Gripping an acidic protein surface with a nanobody

A surface of carboxylates, small nonpolar side chains and exposed backbone poses a chemical problem: its polar groups are already well served by water, and a binder must replace whatever hydrogen bonds it displaces. The site studied here, on a halobacterial output domain-containing protein, was such a surface. All structures and binding effects below were computed, and none was measured.

The target sequence was: MAAPSKRSPDPDGDRPSKAIIAAIACHEGVDVTAVEPPAYDPLYSVVDPGALDEIFREHASPTTRVTLTYAGYEVIVFGDGRVEVTDPPTGETVARRFRD

The starting nanobody was: QVQLVESGGGLVQAGGSLRLACIASGRTLSTYNVAWFRQAPGKEREFVAAIRWNGGSAYYGESVKGRFTISRDNAKNTVYLQMNRLKPEDTAVYFCAALPADKFGGYRPGRYDFWGQGTQVTVSS

Computed backbone of the complex, before any changes:
């Protein structure tokens, strides 16, 4: 699925950490800048975003995945360049790509 | 578990002020995130303001920033919404909602577990 039209880099970029935040903002119906304290604890509270992004740089195996819970959402980051963020009560999933 | 009752609604002229109270029973609010939502006829519930369980961390909807202030008085087991410079667009039923401290409410009404029955605020021009 095509990312929103943006210059390079895409708003979801090449970083899983940014894709997670974008997916949560989509779920919440807010701008990405609203996904911050005090409304949300920072992503850092559950994972170092830089470390997460490093795991999924260009060398990550397509079969690698990291699962975490953040802000009440279930987050799965896939080595094939996909992030899926699911709202457990509704089962609704927002997907973003951080790499083609 | 926790029961919430809103009070303080009423009729007020544009430019006026009202103070809503969300009074809790059954459980202390000191371990709950508390939010105010509002619903105008024919519209979906809109986030107004929230205050985190751990003190004075508060956040607001864009349409009320600078005009509304949320506060907490744990001794009275009450959360307040001070509404200043009211506009006709603020006319709605205002609902208090609560969520245990270990969960995140964000901006979505569907994230909140406990709700009051609402109090009507009507702002006349």
């Amino acid at each position: 699925m095509a990312a929103p039209s943006k210059r390079s880099p895409d708003p979801d970029g090449d970083r899983p950490s940014k894709a997670i935040i974008a997916a949560i903002a989509c779920h919440e119906g807010v701008d990405v800048t609203a996904v911050e304290p005090p409304a949300y604890d920072p992503l850092y509270s559950v994972v170092d975003p830089g470390a997460l992004d490093e795991i999924f740089r260009e060398h990550a195996s397509p079969t690698t995945r990291v699962t975490l819970t953040y802000a009440g959402y279930e987050v799965i980051v896939f080595g094939d360049g996909r992030v899926e963020v699911t709202d457990p009560p509704t089962g609704e999933t927002v997907a973003r790509r951080f790499r083609d | 578990q926790v029961q919430l009752v809103e009070s303080g609604g009423g009729l007020v002229q544009a430019g006026g002020s009202l103070r809503l109270a969300c009074i809790a029973s059954g459980r202390t609010l000191s371990t709950y995130n508390v939010a105010w939502f509002r619903q105008a006829p024919g519209k979906e519930r809109e986030f107004v303001a929230a205050i985190r369980w751990n003190g004075g961390s508060a956040y607001y909807g864009e349409s009320v920033k600078g005009r509304f202030t949320i506060s907490r008085d744990n001794a009275k087991n009450t959360v307040y919404l001070q509404m200043n410079r009211l506009k006709p667009e603020d006319t709605a039923v205002y609902f208090c909602a609560a969520l245990p401290a270990d969960k995140f409410g964000g901006y979505r009404p569907g994230r909140y577990d406990f709700w009051g029955q609402g109090t009507q605020v009507t702002v006349s021009s």

Residues are numbered sequentially along each chain, without an antibody numbering scheme. At the outset, the binder's CDR2 loop met target P38, A39 and D41 through R52 and Y59. In CDR3, F104 rested on target A71, Y107 lay among V30, A34, A39 and Y40, and R108 and R111 formed salt bridges with D87. Each mutant was compared with the parent, meaning the best design up to that point.

The mutant with F104->Y, G105->L and G106->S in CDR3 was predicted to bind the target better. Y104 extended the ring's packing from target A71 to G72, L105 grazed A39 and Y40, and S106 hydrogen-bonded to E28, although binder Y107 lost its packing on A39. A hydroxyl suits a carboxylate, and replacing glycines may have steadied the loop, but the credit could not be divided. This mutant became the parent.

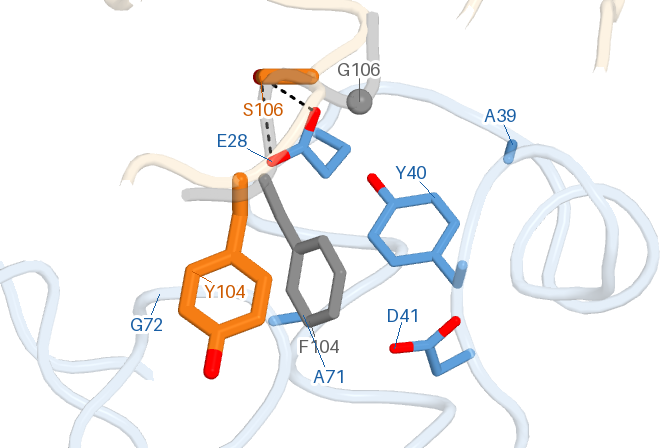
F104->Y and G106->S near target E28, Y40, A71 and G72, with old side chains gray, new ones orange and target residues blue. Only one of the repeated predictions is pictured each time, with dashes for its possible hydrogen bonds; some don't hold up in repeat predictions, and the text doesn't count them.

With S57->E in CDR2 and Y107->W in CDR3, predicted affinity decreased. E57 packed on target P38 as serine had. W107 kept its packing on V30, A34 and Y40 and added E28, but lost tyrosine's hydrogen bond to the A34 backbone. That loss, or extra negative charge near an acidic target, may have outweighed the new contacts made by binder Y59 and Y104. The parent stayed.

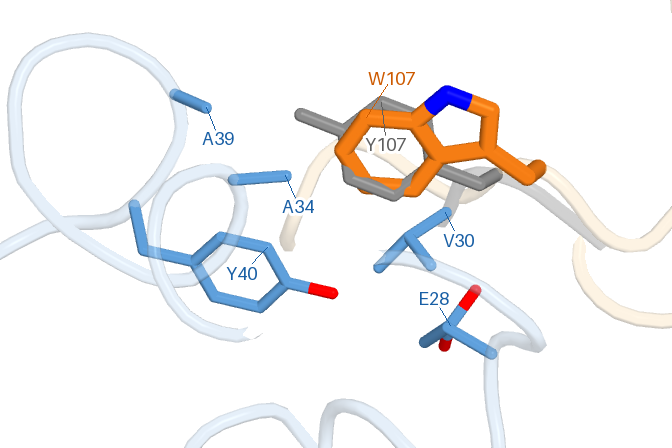
Y107->W among target E28, V30, A34 and Y40.

As for A58->G in CDR2 with R108->Y in CDR3, the binder ended up binding far worse in the model, with no reliable placement on the target. A58 had only brushed target P38, whereas R108 had packed on E28, hydrogen-bonded to Y73 and paired with D87. Neutral tyrosine cannot form that salt bridge, which made it the likelier cause.

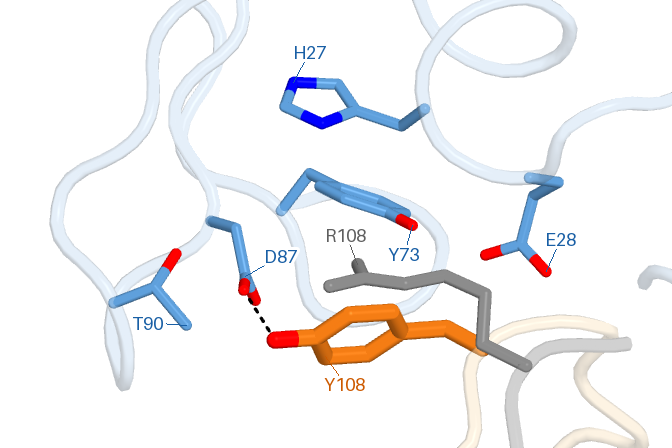
R108->Y near target E28, Y73 and D87.

Bearing L105->P, S106->G and Y107->W, the binder was predicted to bind much less strongly, and its position became uncertain. The mutations removed the hydroxyls that had bonded to target E28 and A34. Tryptophan had still allowed a defined complex earlier, so the further damage may have come from reshaping the loop with a rigid proline beside a flexible glycine.

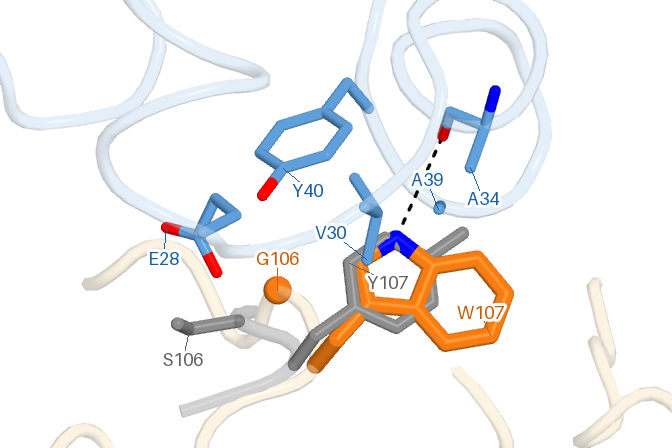
Y107->W and S106->G near target E28, V30, A34 and Y40.

Per the model, Y107->F with R108->H severely impaired recognition of the target, leaving no dependable complex to inspect. Phenylalanine kept the ring but lacked the hydroxyl for the target's A34 backbone. Histidine, shorter than arginine and mostly neutral, was a poor partner for D87. Either change could have been responsible.

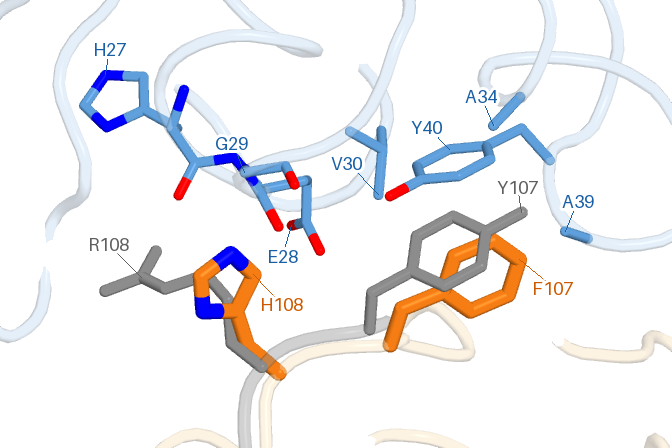
Y107->F and R108->H near target E28, V30 and A34, with the mutant laid onto the parent's pose.

The mutant with S106->N and R111->E in CDR3 probably bound far worse, as the model could not place it with confidence. In the parent, S106 bonded to target E28, while R111 packed on and hydrogen-bonded to Y73 and paired with D87. Asparagine can still donate a hydrogen bond, but glutamate would turn the attraction to D87 into repulsion, the more plausible fault.

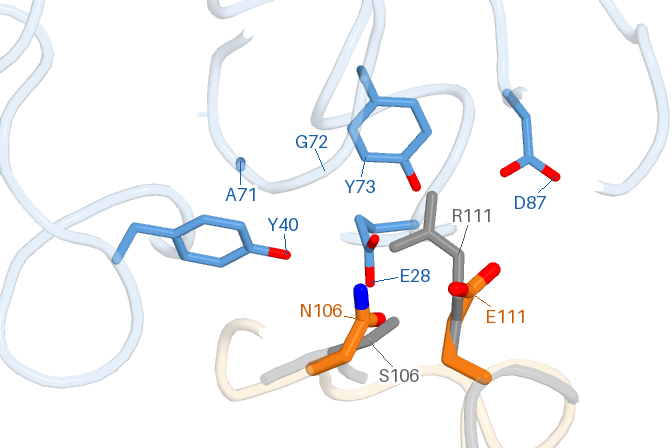
R111->E and S106->N near target E28, Y73 and D87, with the mutant laid onto the parent's pose.

After A58->P, Y104->R and L105->Q, computed affinity fell. P58 brushed target P38 as before, but R104 packed on A71 without G72, and Q105 made no lasting contact. Elsewhere, binder R52 lost its salt bridge with D41 and R111 its packing on Y73. Added positive charge was evidently not enough, perhaps because a ring covers the small residues A71 and G72 better.

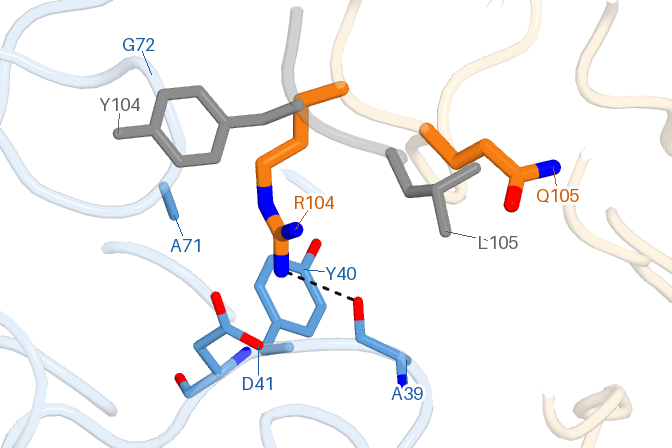
Y104->R and L105->Q near target A39, Y40, A71 and G72.

Given A58->F and S106->K, the binder came out far worse in the prediction, without a well-defined binding position. Lysine might seem a natural partner for target E28, but it is much longer than the serine that had bonded there. Phenylalanine likewise added bulk where alanine had just reached P38. Crowding at either position was a possible explanation.

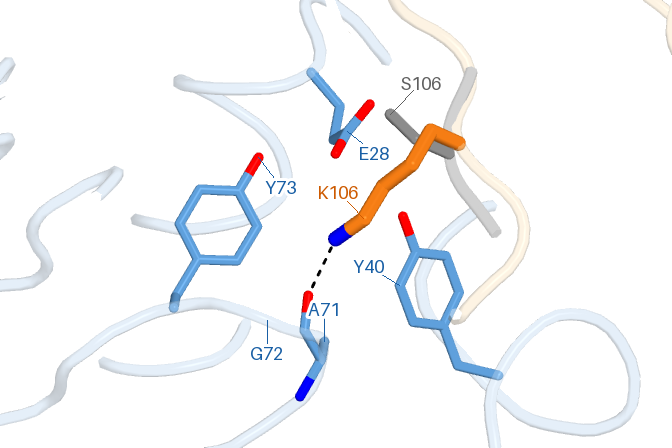
S106->K near target E28, Y40 and Y73.

Carrying R52->K in CDR2 and R108->Y, the binder was expected to hold the target far more weakly, and no trustworthy arrangement emerged. R52 had bonded to the target's P38 backbone while pairing with D41. Lysine kept the charge but lacked the broad guanidinium group suited to doing both. R108->Y again removed a partner for D87, so lysine could not be judged alone.

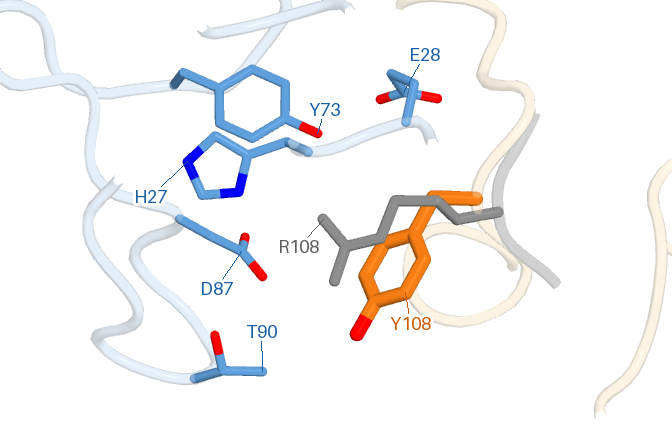
R108->Y beside target H27, E28, Y73 and D87.

According to the model, Y107->N with R111->N greatly weakened recognition, and the complex could not be reliably defined. Asparagine is short and neutral. It probably could neither cover target V30, A34 and Y40 as tyrosine had, nor replace arginine's reach and charge at Y73 and D87. The parent was still the mutant with Y104, L105 and S106.

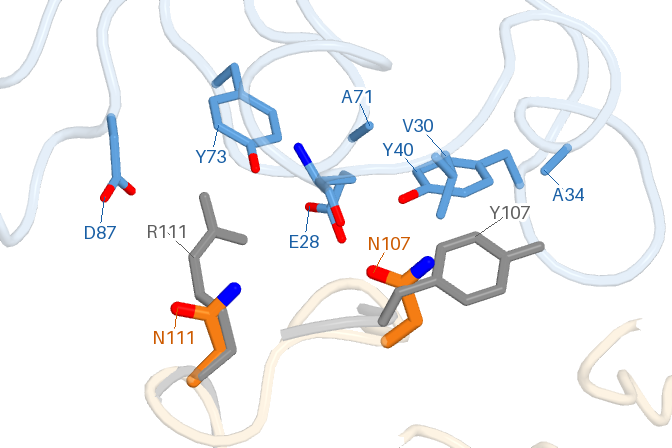
Y107->N and R111->N near target V30, A34, Y73 and D87, with the mutant laid onto the parent's pose.

The mutant with D102->R and K103->H in CDR3 was predicted to bind better. Neither original residue had held a steady contact. R102 only grazed target D41, but H103 packed against it and hydrogen-bonded to it, including backbone to backbone. Binder R52 and Y59 gained bonds to the A39 backbone, and Y104 gained packing on Y40. Histidine made the closer contacts, though removing an acid near D41 may also have helped. This mutant became the parent.

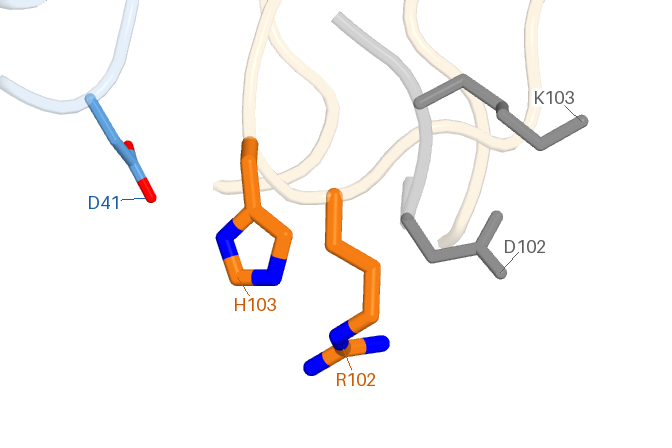
K103->H and D102->R beside target D41, with the old binder laid onto the new pose.

With Y59->L in CDR2 and Y107->T, predicted affinity dropped sharply, and the binder had no secure placement. Each tyrosine had combined packing with a hydrogen bond to the target backbone, Y59 at A39 and Y107 at A34. Leucine's side chain cannot make such a bond, and threonine's hydroxyl probably sat too close to its own backbone to reach.

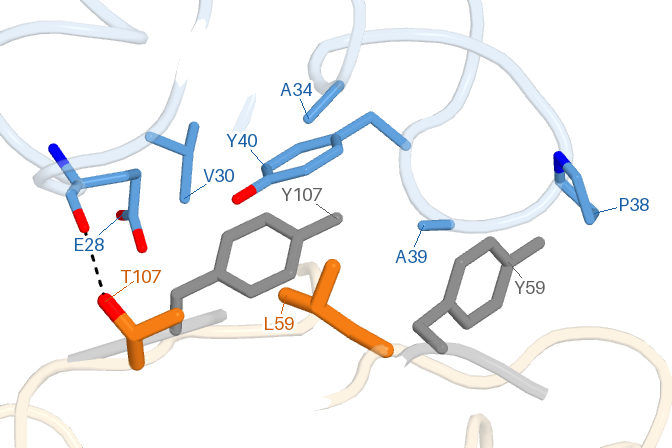
Y107->T and Y59->L near target V30, A34, P38 and A39.

As for S57->T with Y107->I, modelled binding ended up far worse, with no convincing complex. Threonine added just a methyl group to the residue beside target P38. Isoleucine was the larger departure, offering a nonpolar surface to V30 and A34 but neither ring nor hydroxyl. Hydrophobicity alone seemed insufficient there, although the mutation was not tested singly.

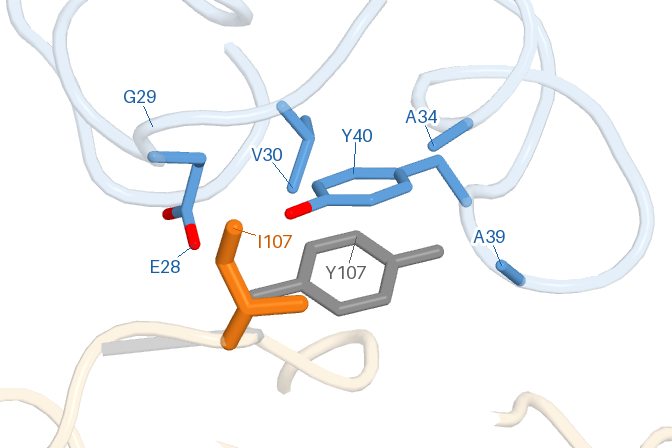
Y107->I among target V30, A34 and Y40, with the mutant laid onto the parent's pose.

Bearing H103->K and L105->G, both returns to starting residues, the binder was predicted to bind much less strongly. K103 lost histidine's hold on target D41, although R102 remained. In this parent, L105 had packed on A39 and made backbone hydrogen bonds to A39 and Y40, and glycine kept only the bond to A39. Binder Y59 and Y104 also lost contacts, while Y107 regained A39. Together, H103 and L105 appeared to seat the loop against the target.

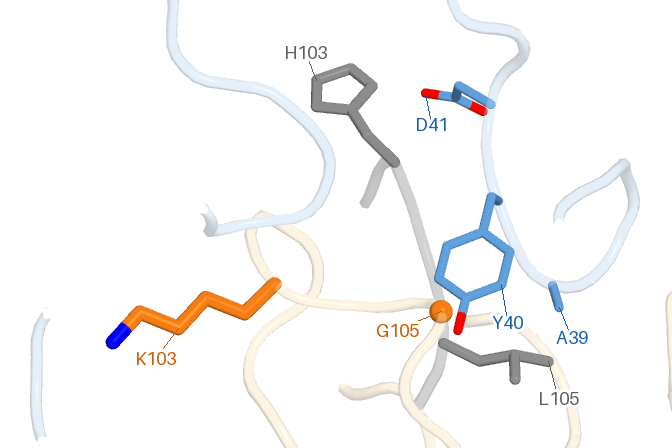
L105->G and H103->K near target A39, Y40 and D41.

Per the model, Y104->D with Y107->F badly impaired recognition, leaving the binder's position unresolved. Aspartate put a small acid where a ring had covered target Y40, A71 and G72, close to the acidic D41. Phenylalanine again gave up the bond to A34, and both losses may have contributed.

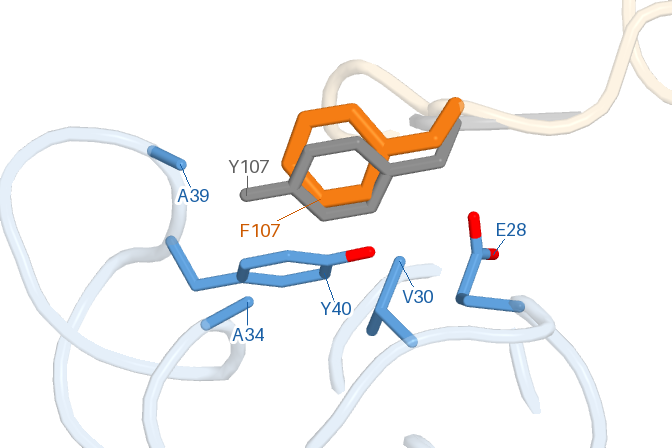
Y107->F among target E28, V30, A34 and Y40.

The mutant with R52->Y, Y59->E and Y104->E probably bound far worse, and yielded no credible complex. It removed the arginine paired with target D41 and replaced the rings over P38, A39, Y40, A71 and G72 with carboxylates. These cannot donate hydrogen bonds to backbone carbonyls, and D41 would be expected to repel them.

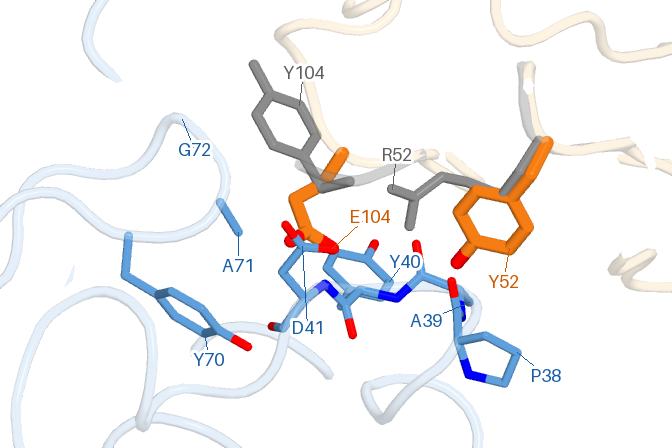
R52->Y and Y104->E near target P38, D41, A71 and G72, with the mutant laid onto the parent's pose.

With P100->E and A101->E in CDR3, predicted affinity increased. Neither position made steady contact with the target before or after, so the contacts did not explain the gain. An effect on loop shape was possible, and acidic residues were evidently acceptable at these positions off the contact surface. This mutant became the parent.

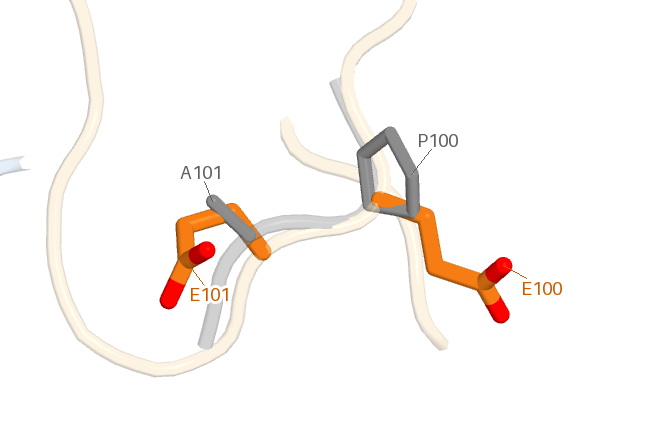
P100->E and A101->E, with no target residue close enough to be drawn.

Given H103->Q, L105->A and S106->G, the binder ended up binding far worse in the prediction. Q103 merely brushed target D41, A105 lost contact with A39 and Y40, and G106 could not keep serine's bond to E28. Binder R52 and Y59 also lost their bonds to the A39 backbone, although Y107 again packed on A39. The two binder loops seemed to depend on each other for their fit.

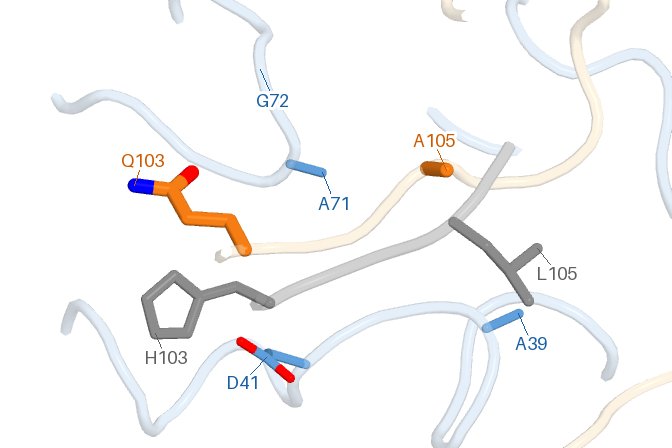
H103->Q and L105->A near target A39 and D41.

The best design overall therefore carried P100->E, A101->E, D102->R, K103->H, F104->Y, G105->L and G106->S. It had a confidently modelled interface and was predicted to bind far better than the starting nanobody.

Its sequence was: QVQLVESGGGLVQAGGSLRLACIASGRTLSTYNVAWFRQAPGKEREFVAAIRWNGGSAYYGESVKGRFTISRDNAKNTVYLQMNRLKPEDTAVYFCAALEERHYLSYRPGRYDFWGQGTQVTVSS

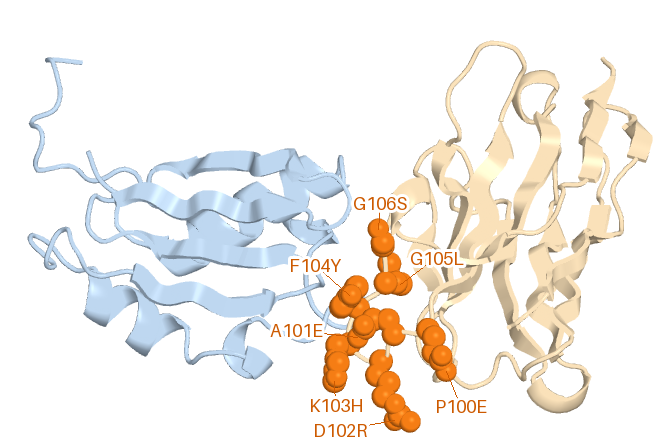
The whole final complex, with the target pale blue, the binder pale orange and side chains that differ from the start as orange spheres.

The predictions favored a binder that combined aromatic packing with well-placed hydrogen bonds, many of them to the target backbone. Tyrosine was preferred at binder position 107, covering target V30, A34 and Y40 and bonding to A34, and every mutant that replaced it fared worse. Tyrosines also suited position 59, over P38 and A39, and position 104, over Y40, A71 and G72. The target's acids were met by R52 and H103 at D41, the small hydroxyl of S106 at E28, and R108 at D87. L105 lay along A39 and Y40, while R111 held Y73 and the backbone of A71 and G72, although its salt bridge to D87 was absent from the final model.

The predictions disfavored acids at contact positions, loss of the interface arginines or tyrosines, and shrinking L105. Positive charge did not help simply by being present, since mutants with R104, K106 or a restored K103 all lost ground. Because mutations always came in groups, these preferences remained inferences about individual positions, pointing to side chains whose length and shape matched a particular partner on the target.